Side-chain swaps in an antibody Fv modeled against a MarR family regulator

Target, a MarR family transcriptional regulator from Streptomycetaceae: MSSVTETALTARWVAVTRACAQINQAAERVLSERHGLCASAFEIMDVMARADGWIRAGELSSRASRSQPQVSRLLAQMVGAGYAERKPCSSDRRGFDVRLTPSGRELFSRSVDTMEAVLQEVAESSPEVRDVMGLTVTRE

Starting antibody Fv: VH: QVQLQQPGAELVKPGASVKVSCKASGYTFTDHHLYWVKQRPGQGLEWIGRIYPSDDDTNYNQKFKGKATLTVDKSSSTAYMQLSSLTSEDSAVYYCAIPKPGLPGAFDYWGQGTSVTVSS VL: DIVMTQSQKFMSTSVGDRVSVTCKASQNILDLLAWYQQKPGQSPKALIYSATNRLSGVPDRFTGSGSGTDFTLTISNVQSEDLAEYFCQQFYQSTWTFGAGTKLELK

This is the structural model for those sequences.
């Protein structure tokens, strides 16, 4: 009883960790190969895409759970490449607001489509991923 | 695999215009910005502008606004740069270039360059 | 615009030498800098991205270093095929700018 209870919680944690590792390994490879994006870049684009219009650069850092230097570097790359834009913040002259450009939204949308396909593939081959995500093996 | 094909040379008269082509292959043309770069002997390289073929969105170096016009033909996967009101200052080699997909760290792929000569 | 300065227009060297090409940005550009090699009659070829990372197929005698405003491309054990022009380029701002170039020549 106590051994089963203690093992069950540890087993759940291991199963979640392994499922996350399987997903992350597949996702990082495909995002990098297909879209040239690291996980951090995808997360930052996700935060911007969910925002209603412009978002403060500082808020972006906290919502993405990434360091400000890392976010600042990725934003600079995105702005330079035309995937994001920034403007001075009207309420804080030292800060700026950011958002995805139309091409940035297209890149993010393709990246989401890639992630959906990867998740489906991993779920088809991994009972652990299906169990953790609450998916069934057959969709039709 | 990725290739950017440009004509080798264009000879034009002052005051005229020229349209330089860049035919792309080996990647999804509408998914990537395409860039144009000017090189004069001894002057180094100058970024002219970029175009996003999916929606024709352009961004120009301020120095080239009114001089260069960037367009694409999606059906042929071809980008164009038109230079107007040509002067001797426009005599240069012009490249199209793209970075690798995603967040760029360099221009990984370059056309062979088109030598534009403006002569009287 | 961010000005990229390569103060050395020409550098004389010999096969086997170690040379360093410098590039200075007019403001902090983090590590968002690339190095290019250009041989006569050819298109530029990317060597280094993000200041320090060699592209595939670039010999390990090419080393990029620096961050912020001061950057260096070092070529150890110079070979005859390394005699070319070298440019730095920032990709920090949307108007990407290049250094004026440094030509590496035989003594």
């Amino acid at each position: 009883m106590s051994s089963v209870t203690e093992t069950a919680l540890t087993a759940r944690w291991v199963a979640v960790t392994r499922a996350c590792a399987q997903i992350n390994q597949a996702a990082e490879r495909v995002l990098s190969e297909r879209h040239g994006l690291c996980a951090s870049a995808f997360e930052i684009m996700d935060v911007m895409a969910r925002a209603d219009g412009w978002i403060r650069a500082g808020e972006l850092s906290s919502r993405a759970s990434r360091s400000q230097p890392q976010v600042s570097r990725l934003l600079a790359q995105m702005v330079g490449a035309g995937y994001a834009e920034r403007k001075p913040c009207s309420s804080d002259r030292r800060g700026f607001d950011v958002r995805l450009t139309p091409s940035g939204r297209e890149l993010f949308s393709r990246s989401v489509d890639t992630m959906e396909a990867v998740l489906q593939e991993v779920a088809e081959s991994s009972p652990e991923v299906r169990d953790v995500m609450g998916l069934t093996v057959t969709r039709e | 695999q990725v290739q950017l094909q440009q004509p080798g040379a264009e000879l034009v008269k002052p005051g005229a215009s020229v349209k330089v082509s860049c035919k792309a292959s080996g990647y999804t043309f509408t998914d990537h910005h395409l860039y144009w770069v000017k090189q004069r002997p001894g002057q180094g390289l100058e970024w002219i502008g970029r175009i996003y073929p999916s929606d024709d969105d352009t961004n120009y170096n301020q120095k080239f606004k009114g001089k260069a016009t960037l367009t694409v033909d999606k059906s042929s996967s071809t980008a164009y740069m038109q230079l107007s009101s040509l002067t001797s200052e426009d005599s240069a080699v012009y490249y199209c270039a793209i970075p690798k997909p995603g967040l760029p760290g360099a221009f990984d792929y370059w056309g062979q360059g088109t030598s534009v000569t403006v002569s009287s | 615009d961010i000005v990229m300065t390569q103060s050395q227009k020409f550098m004389s060297t010999s096969v086997g030498d170690r040379v360093s090409v410098t590039c200075k940005a007019s403001q902090n550009i983090l590590d968002l800098l690339a190095w290019y090699q250009q041989k006569p009659g050819q298109s530029p070829k990317a060597l280094i991205y993000s200041a320090t990372n060699r592209l595939s197929g670039v010999p390990d005698r090419f080393t990029g270093s620096g961050s912020g405003t001061d950057f260096t491309l070092t070529i150890s054990n110079v070979q005859s095929e390394d005699l070319a022009e070298y440019f730095c380029q920032q990709f920090y701002q949307s108007t990407w700018t290049f250094g004026a170039g440094t030509k590496l020549e035989l003594k």

The site comprised the target's His35–Leu37 segment, a helix running from Ser72 to Ala81, the Gly82–Arg86 stretch after it, and a helix bearing Pro102, Ser103, Glu106 and Arg110. Residues are numbered sequentially along each chain, without an antibody numbering scheme. All structures were computed, and every effect on binding is a prediction drawn from them.

Round 1. Light-chain Asp31→Gly was predicted to impair binding. In CDR-L1, the aspartate had lain against target Arg73 and formed a salt bridge with it. Glycine hardly reached the arginine, so the lost charge pairing was the likely cost. The starting design was retained.

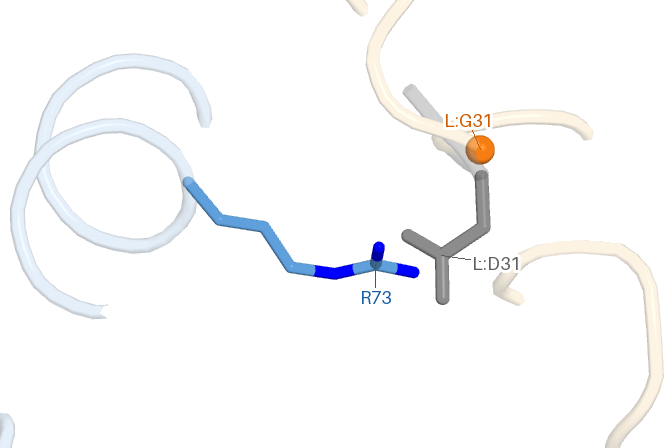
Light-chain Asp31→Gly beside target Arg73, with the old side chain gray, the new one orange and target residues blue. Dashes in these pictures mark polar contacts in a single prediction; only those that persist from model to model count as bonds in the text.

Round 2. Heavy-chain Asp31→Tyr/Arg50→Phe left predicted affinity about the same and was not kept. In CDR-H1, Tyr31 still rested on target Arg110 but lacked the aspartate's salt bridge and backbone hydrogen bond. In CDR-H2, Phe50 gave up the hydrogen bond to the target Gly80 backbone. New contacts, between heavy-chain His33 and target Ser103 and between light-chain Tyr92 and target Arg86, may have compensated.

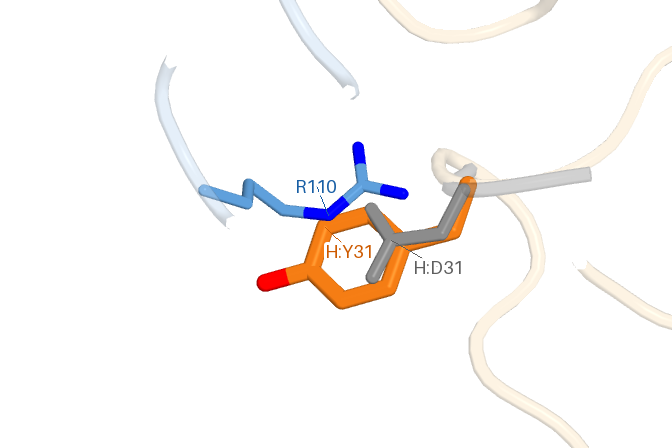
Heavy-chain Asp31→Tyr with target Arg110.

Round 3. Heavy-chain Gly102→Tyr with light-chain Leu32→Phe was predicted to be severely damaging. Gly102, in CDR-H3, had made a backbone-to-backbone hydrogen bond with target His35, while Leu32 had rested on target Arg73 and Gln77. The variant could not be placed reliably. Either aromatic ring might have crowded the interface, but their effects were not separable.

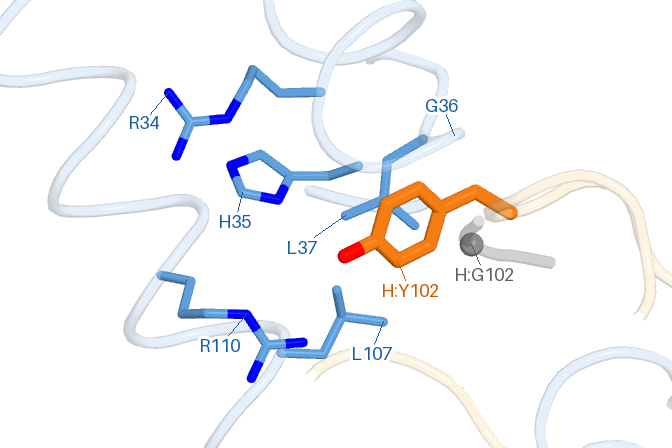
Heavy-chain Gly102→Tyr, laid onto the earlier pose, near target His35, Gly36 and Leu37.

Round 4. Predicted affinity decreased with heavy-chain Arg50→Tyr and light-chain Trp96→Arg. Tyr50 traded a hydrogen bond to target Gly80 for contact with Gly82. In CDR-L3, Arg96 preserved the bond to the Gly80 backbone but lost the indole's packing against Gly80 and Ala81. A flexible, charged side chain may cover this small-residue surface poorly, although neither swap was tested alone.

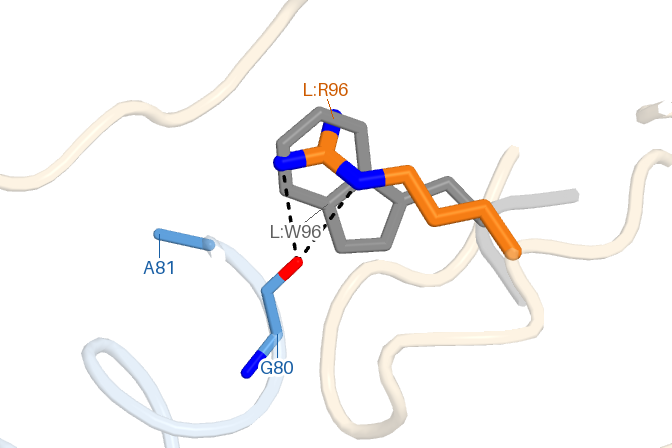
Light-chain Trp96→Arg with target Gly80 and Ala81.

Round 5. Light-chain Phe91→Ser was expected to enhance affinity and gave the best design so far. This CDR-L3 position was marginal in both models: phenylalanine grazed target Ala76 and Gln77, and serine grazed Ala76 and Gly80. Heavy-chain Arg50 lost its bond to Gly80, and light-chain Trp96 its contact with Ala81. The contacts therefore did not explain the gain.

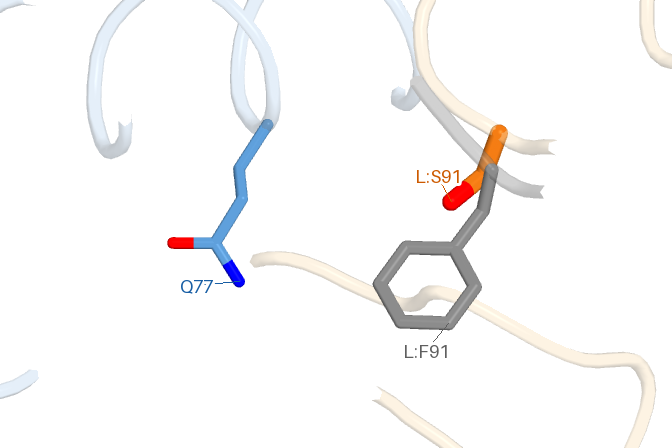
Light-chain Phe91→Ser near target Gln77.

Round 6. The predicted effect of heavy-chain Leu103→Thr was strongly negative. This CDR-H3 leucine had nestled against target Leu37, Gln77 and Met78, and no dependable pose emerged without it. Threonine is shorter, more polar and branched close to the backbone, so it probably could not fill this largely hydrophobic patch.

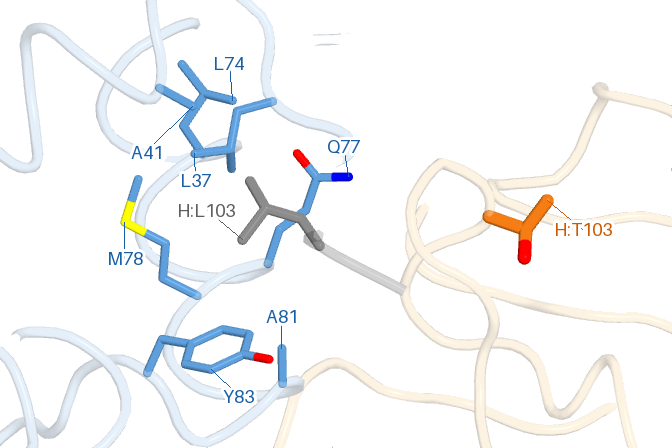
Heavy-chain Leu103→Thr, laid onto the earlier pose, among target Leu37, Gln77 and Met78.

Round 7. Heavy-chain Arg50→Asn/Tyr52→Thr/Leu103→Ser with light-chain Ser50→Trp was expected to reduce affinity sharply. The swaps replaced the leucine on the hydrophobic patch, a tyrosine that contacted target Ser103 and hydrogen-bonded to Glu106, a serine bonded to target Arg73, and an arginine skirting Gly80 and Gly82. The pose became uncertain. Given round 6, losing the leucine may have sufficed, but no single cause was isolated.

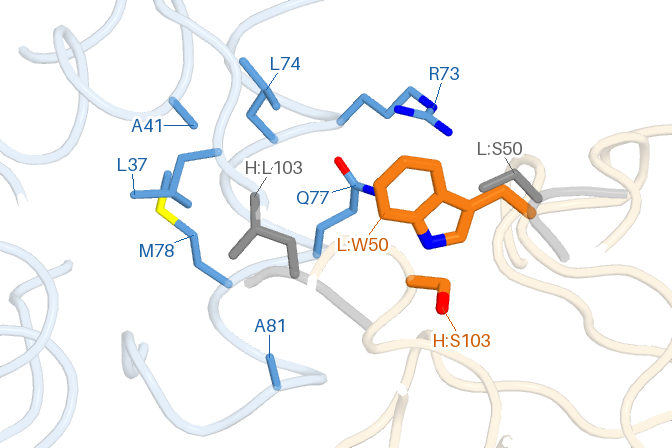
Heavy-chain Leu103→Ser and light-chain Ser50→Trp, laid onto the earlier pose, with target Leu37, Arg73, Gln77 and Met78.

Round 8. Heavy-chain Arg50→Ser was predicted to impair binding greatly. Arginine had only brushed target Gly80 and Gly82, and serine made no persistent contact. So small a contact change did not account for the loss; the long side chain may have supported neighboring loops.

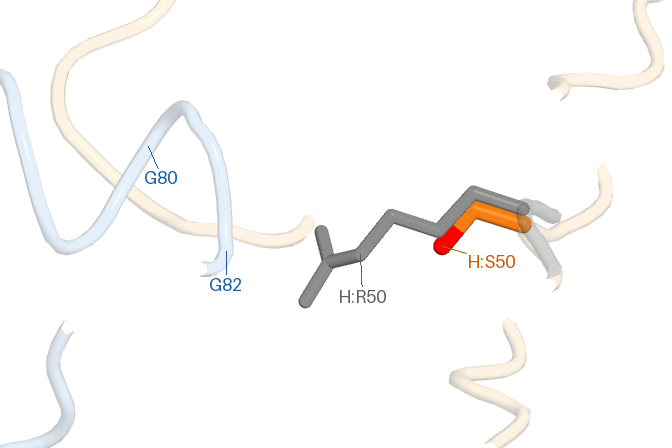
Heavy-chain Arg50→Ser near target Gly80 and Gly82.

Round 9. Predicted affinity decreased steeply with heavy-chain Ser54→Asn and light-chain Ser91→Asp. Ser54, in CDR-H2, had hydrogen-bonded to target Glu106, and Ser91 had lain at the edge of target Ala76 and Gly80. No trustworthy complex was obtained. A disturbed hydrogen bond or a carboxylate lacking a partner could each have been responsible.

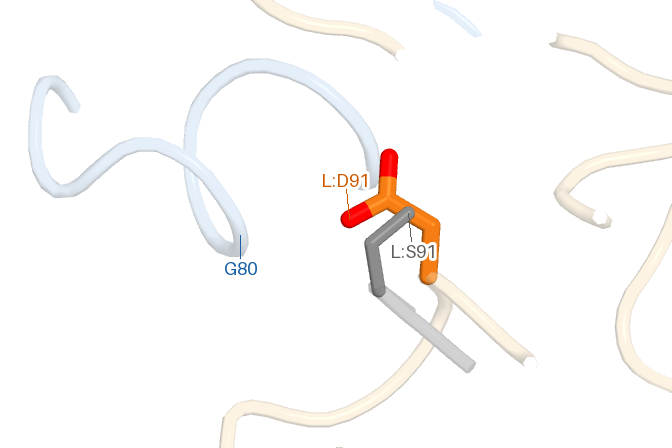
Light-chain Ser91→Asp near target Gly80.

Round 10. Heavy-chain Gly102→Leu was predicted to be tolerated, without a gain, and was set aside. The backbone bond to target His35 gave way to hydrophobic contact with target Leu107, while heavy-chain Tyr52 gained a hydrogen bond to Arg110. These changes appeared to balance, indicating that the position had room for a side chain.

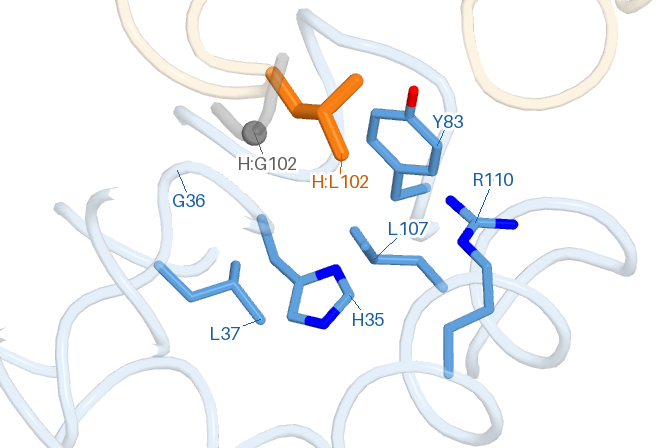
Heavy-chain Gly102→Leu with target His35 and Leu107.

Round 11. Heavy-chain Asp31→Glu/Asp55→Asn was predicted to improve binding, and both swaps entered the best design so far. Glu31 preserved the salt bridge with target Arg110. In CDR-H2, Asp55 had only grazed target Pro102, whereas Asn55 lay against Glu106 and hydrogen-bonded to it. Heavy-chain Tyr52 moved its hydrogen bond from Glu106 to Arg110. Replacing an acid with a neutral donor beside a glutamate plausibly helped, though the swaps were assessed only together.

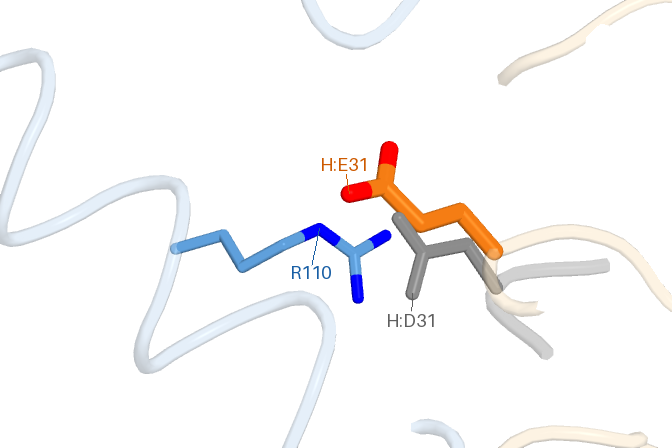
Heavy-chain Asp31→Glu with target Arg110.

Round 12. Heavy-chain Arg50→His/Gly102→Thr with light-chain Tyr92→Gln/Trp96→His had a neutral predicted effect and was not adopted. Thr102 bonded to the target His35 backbone and added contacts with Gly36 and Tyr83, while His50, like arginine, merely skimmed Gly82. Gln92 lost the tyrosine's packing against target Ala76 and Arg86 and its backbone bond to Arg86. His96 kept the bond to Gly80 without the packing. Heavy-chain gains may have offset light-chain losses.

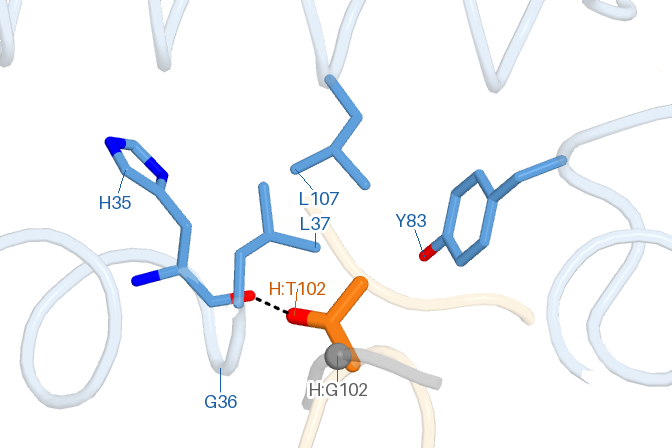
Heavy-chain Gly102→Thr with target His35, Gly36 and Tyr83.

Round 13. Heavy-chain Arg50→Ala was expected to reduce affinity. Only a faint contact with target Gly82 disappeared. Serine and alanine had each been unfavorable alone, whereas phenylalanine and histidine had appeared in neutral combinations. Bulk may thus have mattered more than charge, although it did not rescue the tyrosine combination of round 4.

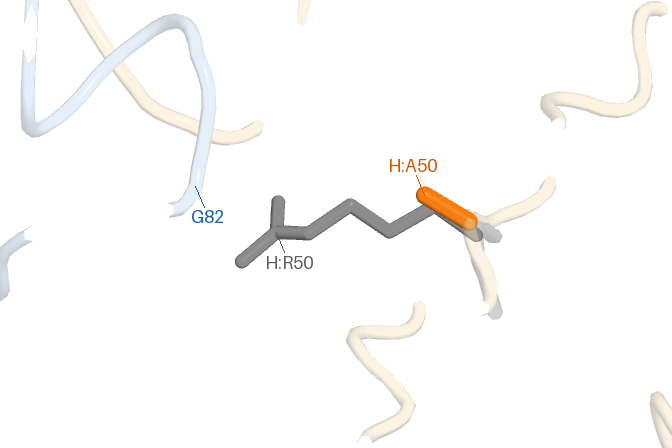
Heavy-chain Arg50→Ala near target Gly82.

Round 14. Predicted affinity was essentially unchanged by light-chain Gln93→Thr, which was not carried forward. Both side chains sat at the fringe of target Val79 and Gly80, consistent with a peripheral CDR-L3 position. Heavy-chain Leu103 gained contact with target Tyr83 without evident benefit.

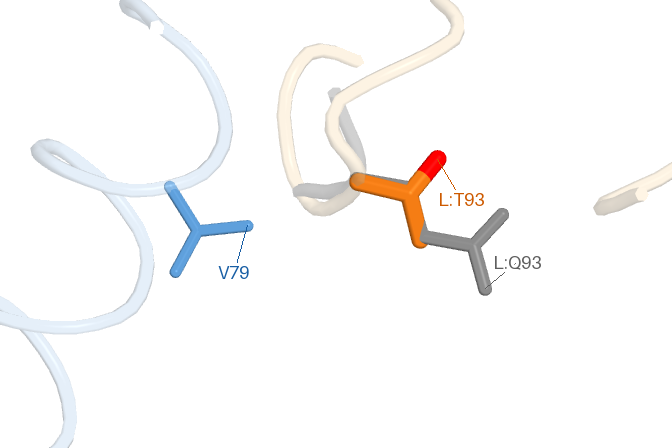
Light-chain Gln93→Thr near target Val79.

Round 15. Light-chain Ser94→Met was predicted to be tolerated but no better, so serine stayed. Serine had scarcely met target Val79 and Gly80, whereas the longer methionine reached Gly82. Heavy-chain Tyr35 and Arg50 also gained hydrogen bonds to the backbones of target Ala81 and Gly82, respectively. Why these additions brought no advantage was unclear.

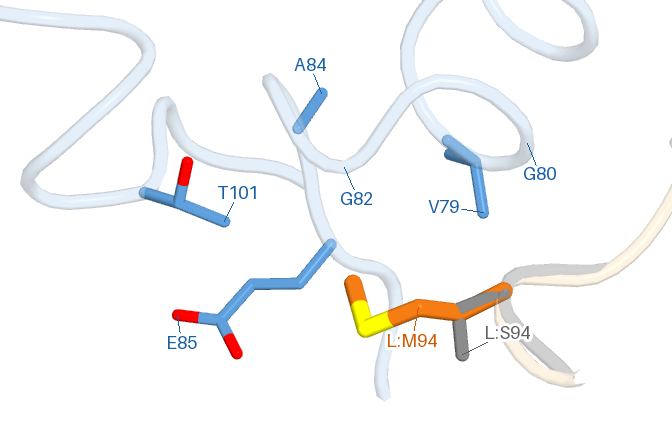
Light-chain Ser94→Met with target Val79, Gly80 and Gly82.

Round 16. Heavy-chain His33→Trp/Asp57→Glu/Gly105→Leu/Phe107→Leu was predicted to be advantageous and became the best design so far. In CDR-H1, Trp33 kept the histidine's bonds to target Ser103 and the Ala81 backbone, and extended its packing from Gly82 and Tyr83 to Ser103. In CDR-H2, the longer Glu57 stayed against target Pro102 and added hydrogen bonds to the Ser103 side chain and backbone. In CDR-H3, Leu105 covered target Gly80 and Ala81, where glycine had made no lasting contact; position 107 stayed clear of the target. Heavy-chain Arg50 regained its bond to Gly80. Fuller coverage probably helped, but no swap could be credited individually.

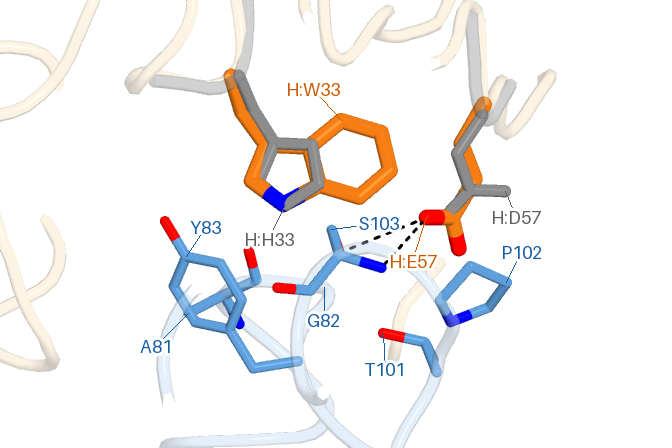
Heavy-chain His33→Trp/Asp57→Glu with target Ala81, Gly82, Tyr83, Pro102 and Ser103.

Round 17. Light-chain Leu32→Tyr had a strongly negative predicted effect. Tyrosine kept the leucine's contacts with target Ala76 and Gln77, and added packing and a hydrogen bond to the backbone at Arg73. However, light-chain Tyr92 lost its packing against target Arg86. The ring may have displaced the light chain from the helix, which would also fit the phenylalanine variant of round 3.

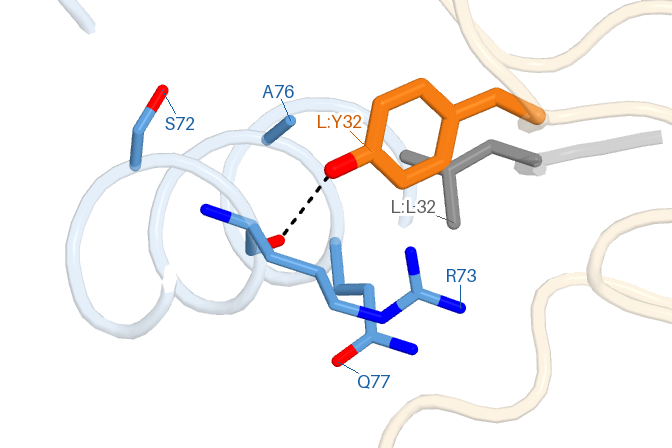
Light-chain Leu32→Tyr with target Arg73, Ala76 and Gln77.

The best design overall was that of round 16, combining heavy-chain Asp31→Glu/His33→Trp/Asp55→Asn/Asp57→Glu/Gly105→Leu/Phe107→Leu with light-chain Phe91→Ser. Its interface was modeled with confidence, and its predicted affinity was far above that of the starting design.

Final Fv: VH: QVQLQQPGAELVKPGASVKVSCKASGYTFTEHWLYWVKQRPGQGLEWIGRIYPSNDETNYNQKFKGKATLTVDKSSSTAYMQLSSLTSEDSAVYYCAIPKPGLPLALDYWGQGTSVTVSS VL: DIVMTQSQKFMSTSVGDRVSVTCKASQNILDLLAWYQQKPGQSPKALIYSATNRLSGVPDRFTGSGSGTDFTLTISNVQSEDLAEYFCQQSYQSTWTFGAGTKLELK

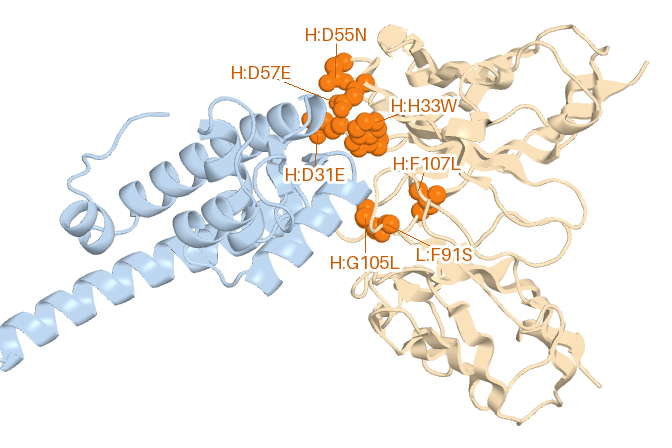
The final complex, with the target pale blue, the binder pale orange and side chains that differ from the start as orange spheres.

For this target, the predictions favored a hydrophobic center: heavy-chain Leu103 against target Leu37, Gln77 and Met78, with heavy-chain Trp33 and Leu105 and light-chain Trp96 covering Gly80–Tyr83. Around it, they favored acids at position 31 of both chains, facing target Arg73 (light-chain) and Arg110 (heavy-chain), neutral donors at heavy-chain 54 and 55 for Glu106, and a glutamate at heavy-chain 57 reaching Ser103. Serine was preferred to phenylalanine at light-chain 91, while heavy-chain 102 and light-chain 93 and 94 allowed some variation. The predictions argued against small polar residues at heavy-chain 103, small side chains at heavy-chain 50, removal of the acid facing Arg73, and aromatic rings at light-chain 32, even when these added contacts.